Student: The target is tRNA 2-thiouridine synthesizing protein C from Marinagarivorans: MQPCDLLFIFRHSPYGSSLGREGLEAALAAGAFEQNMAILFLDDGVFQLISNQAAEAIQRKSHQKMSAALPLFGIDTLYAASDSLKARNLDADATTLDVQLLSTDEIRTLMNSAKTVLSF

The starting nanobody, numbered sequentially along its chain, is: QVQLQESGGGLVQAGDSLRLSCAASGRTSSIVAMGWFRQAPGKEREFVAGILVDTGGAHYADFVKGRFTISRDNVKNTVYLQMNSLKPEDTAVYYCAADTLTENSRSPRAKIYWGQGTQVTVSS

Structure prediction before any mutation:
Amino acid sequence: MQPCDLLFIFRHSPYGSSLGREGLEAALAAGAFEQNMAILFLDDGVFQLISNQAAEAIQRKSHQKMSAALPLFGIDTLYAASDSLKARNLDADATTLDVQLLSTDEIRTLMNSAKTVLSF
Amino acid sequence: QVQLQESGGGLVQAGDSLRLSCAASGRTSSIVAMGWFRQAPGKEREFVAGILVDTGGAHYADFVKGRFTISRDNVKNTVYLQMNSLKPEDTAVYYCAADTLTENSRSPRAKIYWGQGTQVTVSS
Repeated sequence: MQPCDLLFIFRHSPYGSSLGREGLEAALAAGAFEQNMAILFLDDGVFQLISNQAAEAIQRKSHQKMSAALPLFGIDTLYAASDSLKARNLDADATTLDVQLLSTDEIRTLMNSAKTVLSF
Repeated sequence: QVQLQESGGGLVQAGDSLRLSCAASGRTSSIVAMGWFRQAPGKEREFVAGILVDTGGAHYADFVKGRFTISRDNVKNTVYLQMNSLKPEDTAVYYCAADTLTENSRSPRAKIYWGQGTQVTVSS
């Protein structure tokens, strides 16, 4: 885990609100390699990392495609809360993106060390 | 698997323009974004420009400052980088990249594929 200047925290599922999409658009617009930034998927935000092969689908596929582009746009410091995945019975090995799993203590350190934190 | 072939590099003078092309082949339906990176000798590879396949949204590195434009031909699965007002500092190997997400896979996973690179040399 490395310190960062700008931390995006994604807390919401890609379903049920526009906050997941808004956060993703904001992160992409930030031009990530100009800033030392990271994304943490926390709480229901971990659902943004999971493919649902039986899903409906057009809106979820659009979100998954956009989030998959994060590394190409230079946003490749990606974290996920281990406890959030466990609490939702999600397999950390089946995520669509390469993420580093963080413990609650590591998340606290990350949030305290970031110069700016934006939560979506 | 996706294969990428860059073309259009060369030797030019400062102030000139070049247009780079990158043709994608293979499993191109999995491509979600395409872009360009560059690497000068002794430096790390750095992002230049990227374009989202579904929306056409384009993003640029700050050093581009409106000099470069990325575009894509969806039918040909080809991305272009129009480079205007070239400076000696733009001298580098330019790499095409494609970010993929395999749909309808049991375990879909994002992966970036890279081209072999094309040399751009800008003399003063």

Tutor: All the structures and outcomes here are predictions from a model, untested by experiment.

Student: What does His59Leu + Leu101Ser do to the nanobody?

Tutor: Computed binding goes down sharply. His59 hydrogen-bonds to the backbone of target Leu28 and rests against target Leu28 and Phe73, while binder Leu101 meets target Gln64 and Ala68. The mutant cannot be placed reliably. Leucine lacks a hydrogen-bonding side chain and serine offers little packing surface, so either could be responsible.

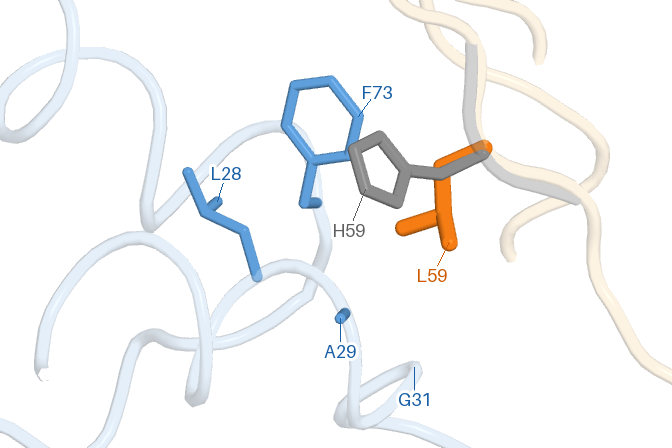
His59Leu is overlaid on the starting pose near target Leu28 and Phe73, with the old side chain gray, the new one orange and target residues blue. Throughout, dashed lines are the polar contacts of just the one model drawn; the text goes by what most predictions agree on, which may be fewer bonds.

Student: What about Val32Trp?

Tutor: It is inferior by the score. Val32, in CDR1, sits against target Lys65, Ala68 and Ala69. Tryptophan gives no dependable pose, perhaps because its ring is too large to lie against that helix.

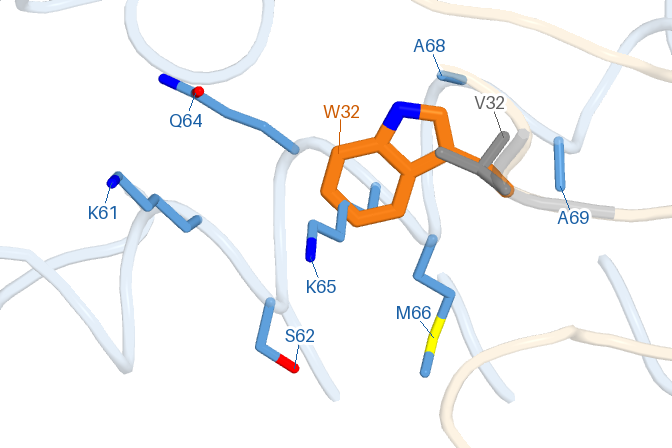
Val32Trp is overlaid on the starting pose beside target Lys65, Ala68 and Ala69.

Student: And Gly35Phe + Ser107Tyr?

Tutor: That mutant is far less likely to bind, by the model. Gly35 only grazes target Leu72, and binder Ser107 has no lasting contact. The new rings may not fit, but the mutant's placement is too uncertain to tell.

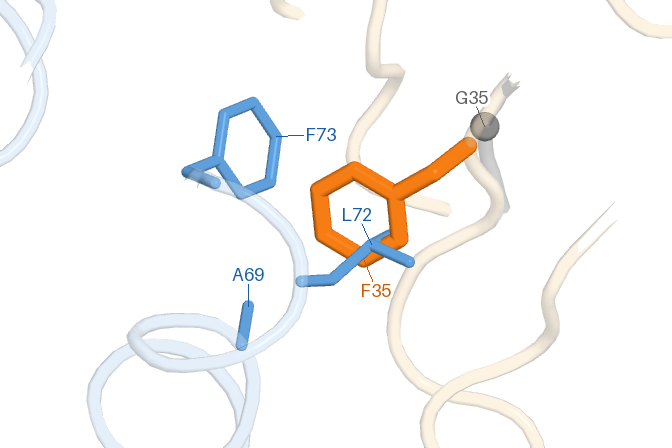
Gly35Phe is overlaid on the starting pose near target Ala69, Leu72 and Phe73.

Student: How does Gly35Leu + Arg106His fare?

Tutor: It is expected to be a much weaker binder, with no settled pose. Arg106 has no steady partner on the target, so suspicion falls on added bulk at 35, though neither mutation is isolated.

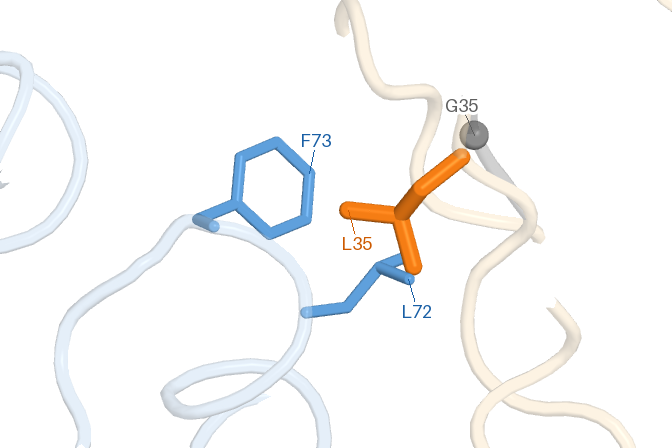
Gly35Leu is overlaid on the starting pose beside target Leu72 and Phe73.

Student: What happens with Leu52Phe?

Tutor: Computed binding goes up, making this the current lead. In CDR2, leucine reaches only target Phe73, whereas phenylalanine also meets Leu28, Met66 and Ala69. The ring probably fills this hydrophobic patch better, outweighing the loss of binder Val32's contact with target Ala68 and binder Asp99's hydrogen bond to the target's Leu72 backbone.

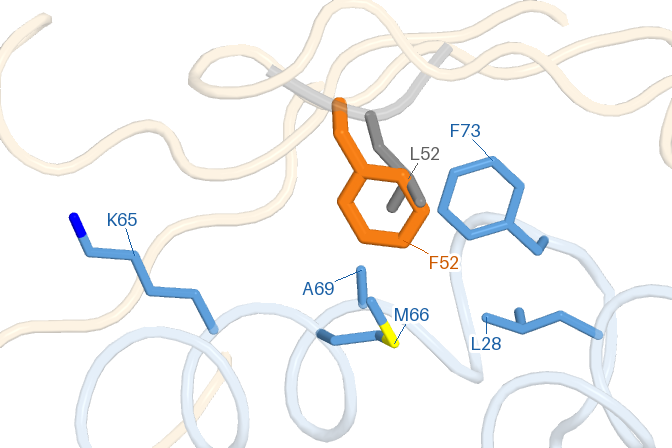
Leu52Phe is shown among target Leu28, Met66, Ala69 and Phe73.

Student: What does Glu103Arg do on that background?

Tutor: It is far inferior by the score. Glu103, in CDR3, has no consistent target contact in this lead, and the mutant has no reliable pose, so contacts do not explain the cost of reversing the charge.

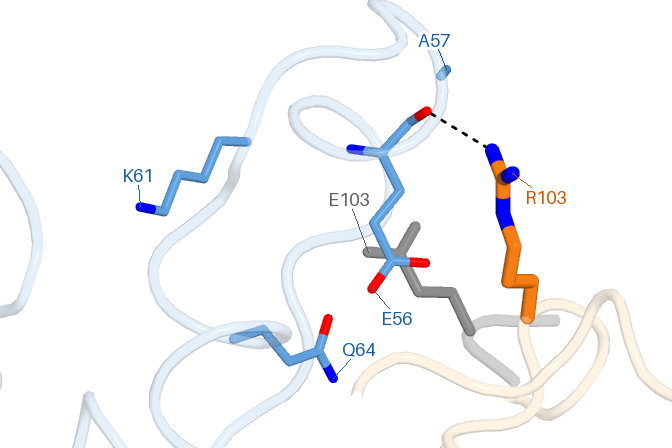
Glu103Arg is shown near target Glu56, Lys61 and Gln64.

Student: And Gly50Ala + Glu103His?

Tutor: Computed binding drops steeply. Gly50 just brushes target Phe73, so even a methyl group might crowd that spot. With the pose unresolved and binder Glu103 also replaced, the cause stays open.

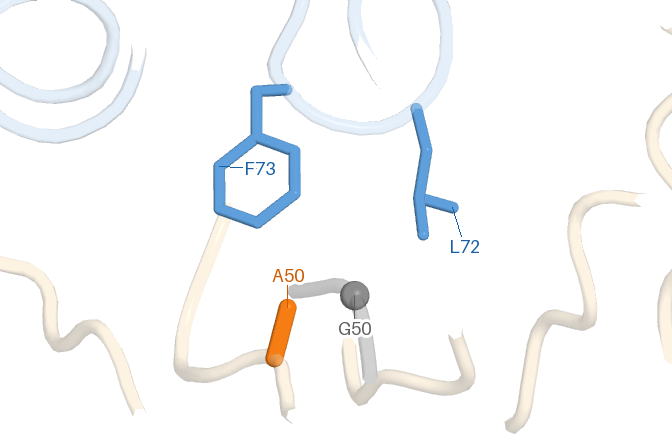
Gly50Ala is shown beside target Leu72 and Phe73.

Student: What about Phe52Ile + Ala110Phe?

Tutor: The model finds it much less likely to bind and cannot place it firmly. Isoleucine removes the ring spanning the hydrophobic patch. Ala110 lies against target Ala68 and shares a backbone hydrogen bond with target Thr96, a close approach that phenylalanine could disrupt.

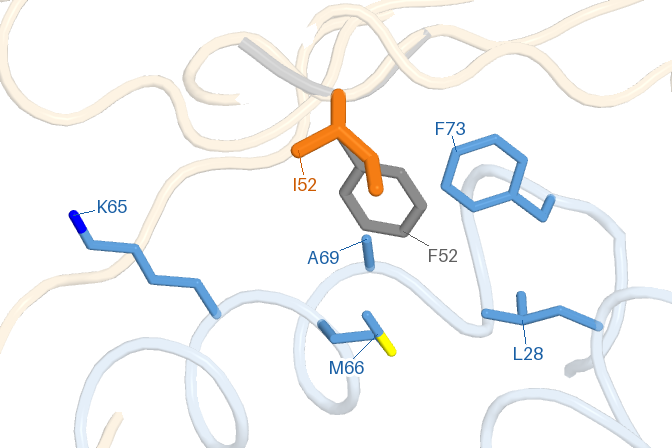
Phe52Ile is overlaid on the lead's pose near target Leu28, Met66 and Phe73.

Student: How about Ile51Val + Ile112Trp?

Tutor: A much weaker binder is expected. Ile51 hardly reaches target Phe73, while Ile112 leans on target Pro71. Tryptophan may be too bulky there, or valine may unsettle CDR2; there is no trustworthy pose to decide between them.

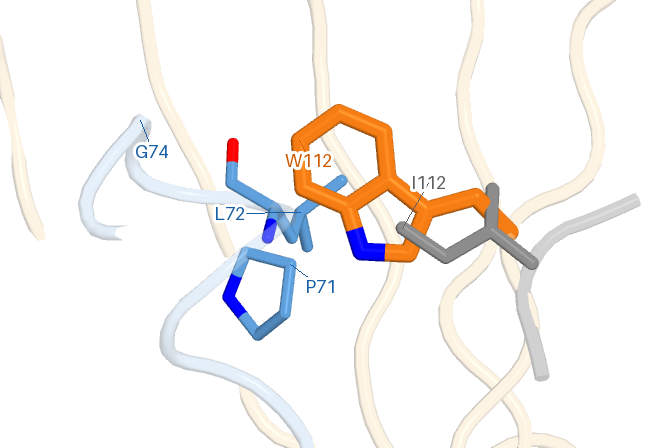
Ile112Trp is shown near target Pro71, Leu72 and Gly74.

Student: What comes of Asp99Ala + Ile112Met?

Tutor: It is superior by the score, and both mutations join Phe52 in the current lead. Asp99 touches target Leu72, and alanine adds target Ala69. Met112 keeps target Pro71 and also reaches Leu72. Binder Ala33, Phe37 and Leu101 gain contacts with target Leu72, Gly74 and Lys65, respectively. Removing a charge and adding a flexible nonpolar chain plausibly suit this greasy surface, though their contributions cannot be separated.

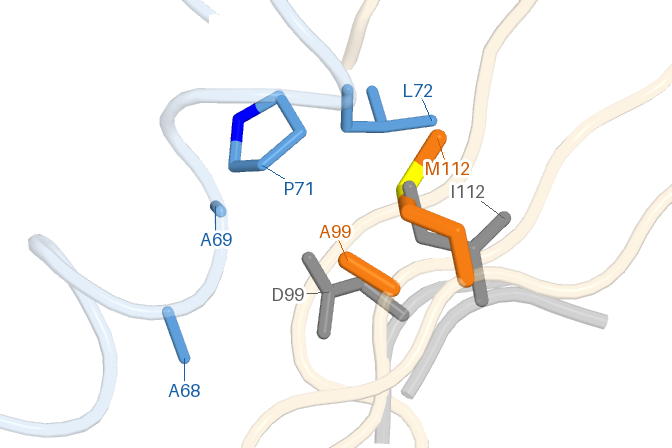
Asp99Ala + Ile112Met is shown with target Ala69, Pro71 and Leu72.

Student: And Glu103Arg + Pro108Leu?

Tutor: Computed binding rises, and the current lead takes on both. In the preceding lead, Glu103 forms salt bridges with target Lys61 and Lys65; arginine pairs with target Glu56 instead. Leu108 keeps proline's contact with target Ser51 and adds a backbone hydrogen bond to it, possibly because leucine has the amide hydrogen that proline lacks. Binder Asp54 loses its salt bridge to target Lys65. Since Glu103Arg alone fares badly on an earlier lead, its effect seems to depend on Leu108 or the changes at 99 and 112.

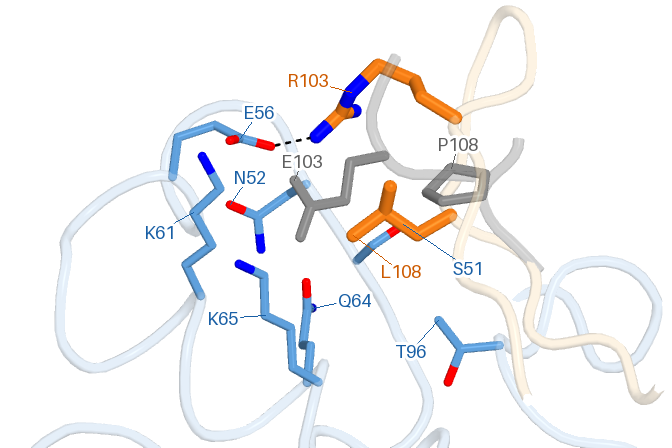
Glu103Arg + Pro108Leu is shown with target Ser51, Glu56, Lys61 and Lys65.

Student: What does Phe52Asn do?

Tutor: It makes binding far less likely, by the model, and leaves no clear pose. A small polar amide presumably cannot replace the ring against target Leu28, Met66, Ala69 and Phe73.

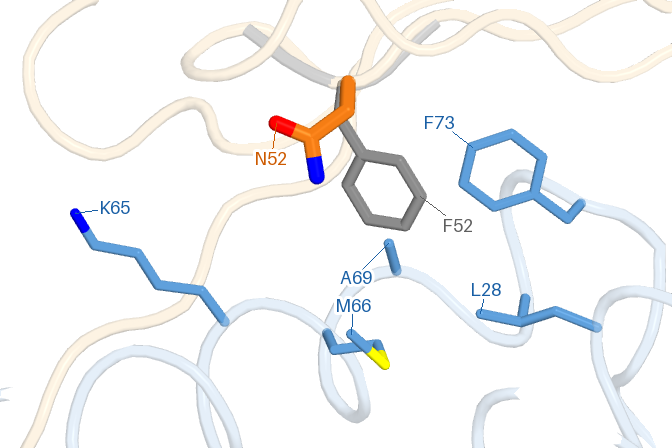
Phe52Asn is overlaid on the lead's pose among target Leu28, Met66, Ala69 and Phe73.

Student: What about Asp54Gln + Arg109Gln?

Tutor: Computed binding goes far down. Asp54 now only skims target Lys65, but Arg109 forms a salt bridge with target Asp98 and a hydrogen bond to the target's Thr95 backbone. Losing arginine seems the likelier cause, although the mutations come together and the pose is uncertain.

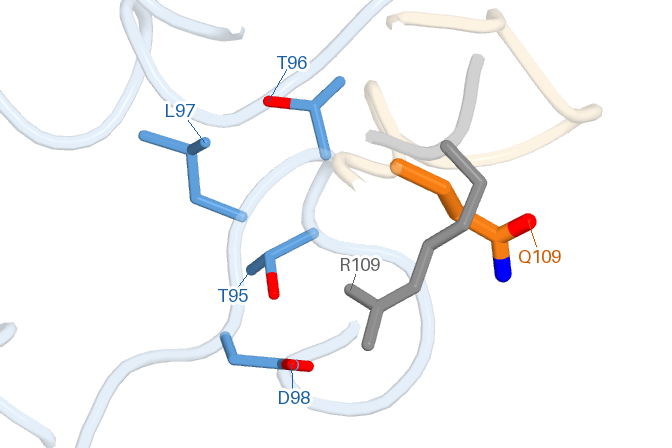
Arg109Gln is overlaid on the lead's pose beside target Thr95 and Asp98.

Student: And Phe52Leu + Arg109His?

Tutor: This mutant is far inferior by the score. Leu52 retains only target Phe73, and His109 scarcely reaches target Thr95 and Thr96, with no bridge to Asp98. Binder Asp54 regains its bridge to target Lys65, apparently too little to offset these losses.

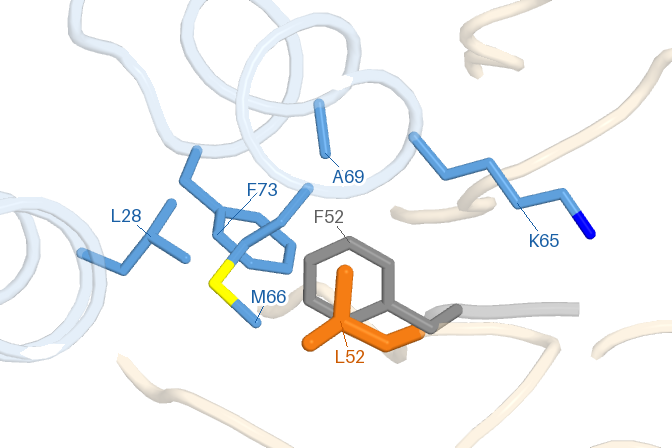
Phe52Leu is shown with target Leu28, Met66, Ala69 and Phe73.

Student: How does Gly35Thr fare?

Tutor: It is expected to be a much weaker binder. Threonine presses against target Leu72 and Phe73, where glycine only grazes Leu72. Binder Ala97 gains target Leu72 and binder Asp54 bridges to target Lys65, while binder Phe47 loses target Gly74. These contacts do not explain so large a drop, but every mutant with a side chain at 35 fares badly, suggesting that space is tight.

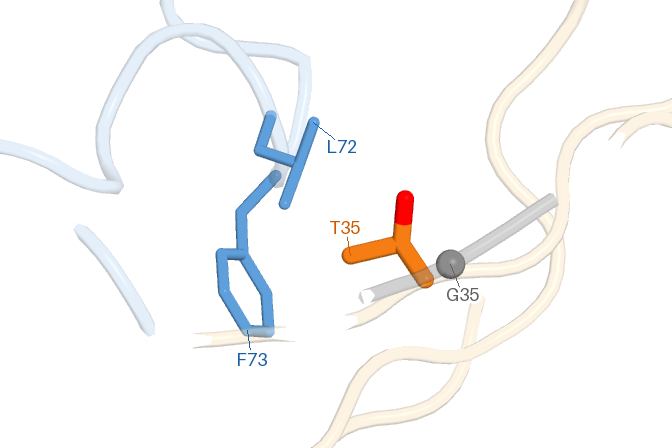
Gly35Thr is shown beside target Leu72 and Phe73.

Student: Which design is best overall?

Tutor: The one carrying Leu52Phe + Asp99Ala + Glu103Arg + Pro108Leu + Ile112Met, far superior to the start by the score and with a confidently predicted interface: QVQLQESGGGLVQAGDSLRLSCAASGRTSSIVAMGWFRQAPGKEREFVAGIFVDTGGAHYADFVKGRFTISRDNVKNTVYLQMNSLKPEDTAVYYCAAATLTRNSRSLRAKMYWGQGTQVTVSS

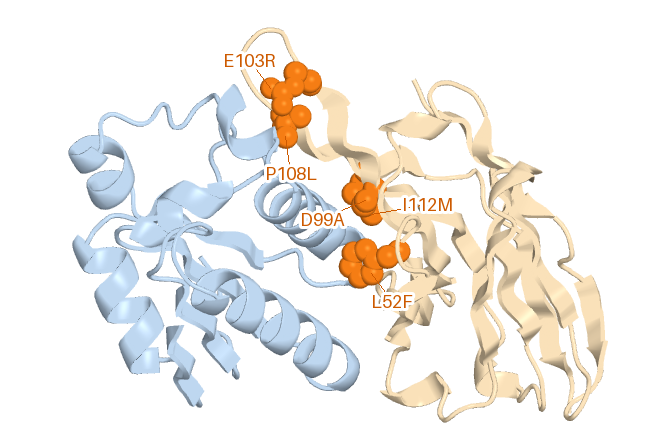
The whole final complex is shown with the target pale blue, the binder pale orange and side chains that differ from the start as orange spheres.

Student: So what does this target want from a binder?

Tutor: The predictions favor nonpolar cover for the target's helical surface around Leu28, Pro71, Leu72 and Phe73. On the binder, that means an aromatic ring at 52, with small Ala99 and flexible Met112 as a pair, supported by Ala33, Phe37, Phe47 and His59. Nearby, binder Leu101 covers target Gln64, Lys65 and Ala68.

They also favor polar anchors from CDR3: Arg109 to target Asp98, Arg106 to target Asp91, and backbone hydrogen bonds from Leu108 and Ala110 to target Ser51 and Thr96. Binder Arg103 suits target Glu56, but is favored only alongside the other retained mutations.

On the binder, they argue against replacing Gly35, putting tryptophan at 32, or making 52 smaller or polar. Less certainly, because the evidence comes from paired mutations, they disfavor losing Arg109 or adding large rings at 110 and 112.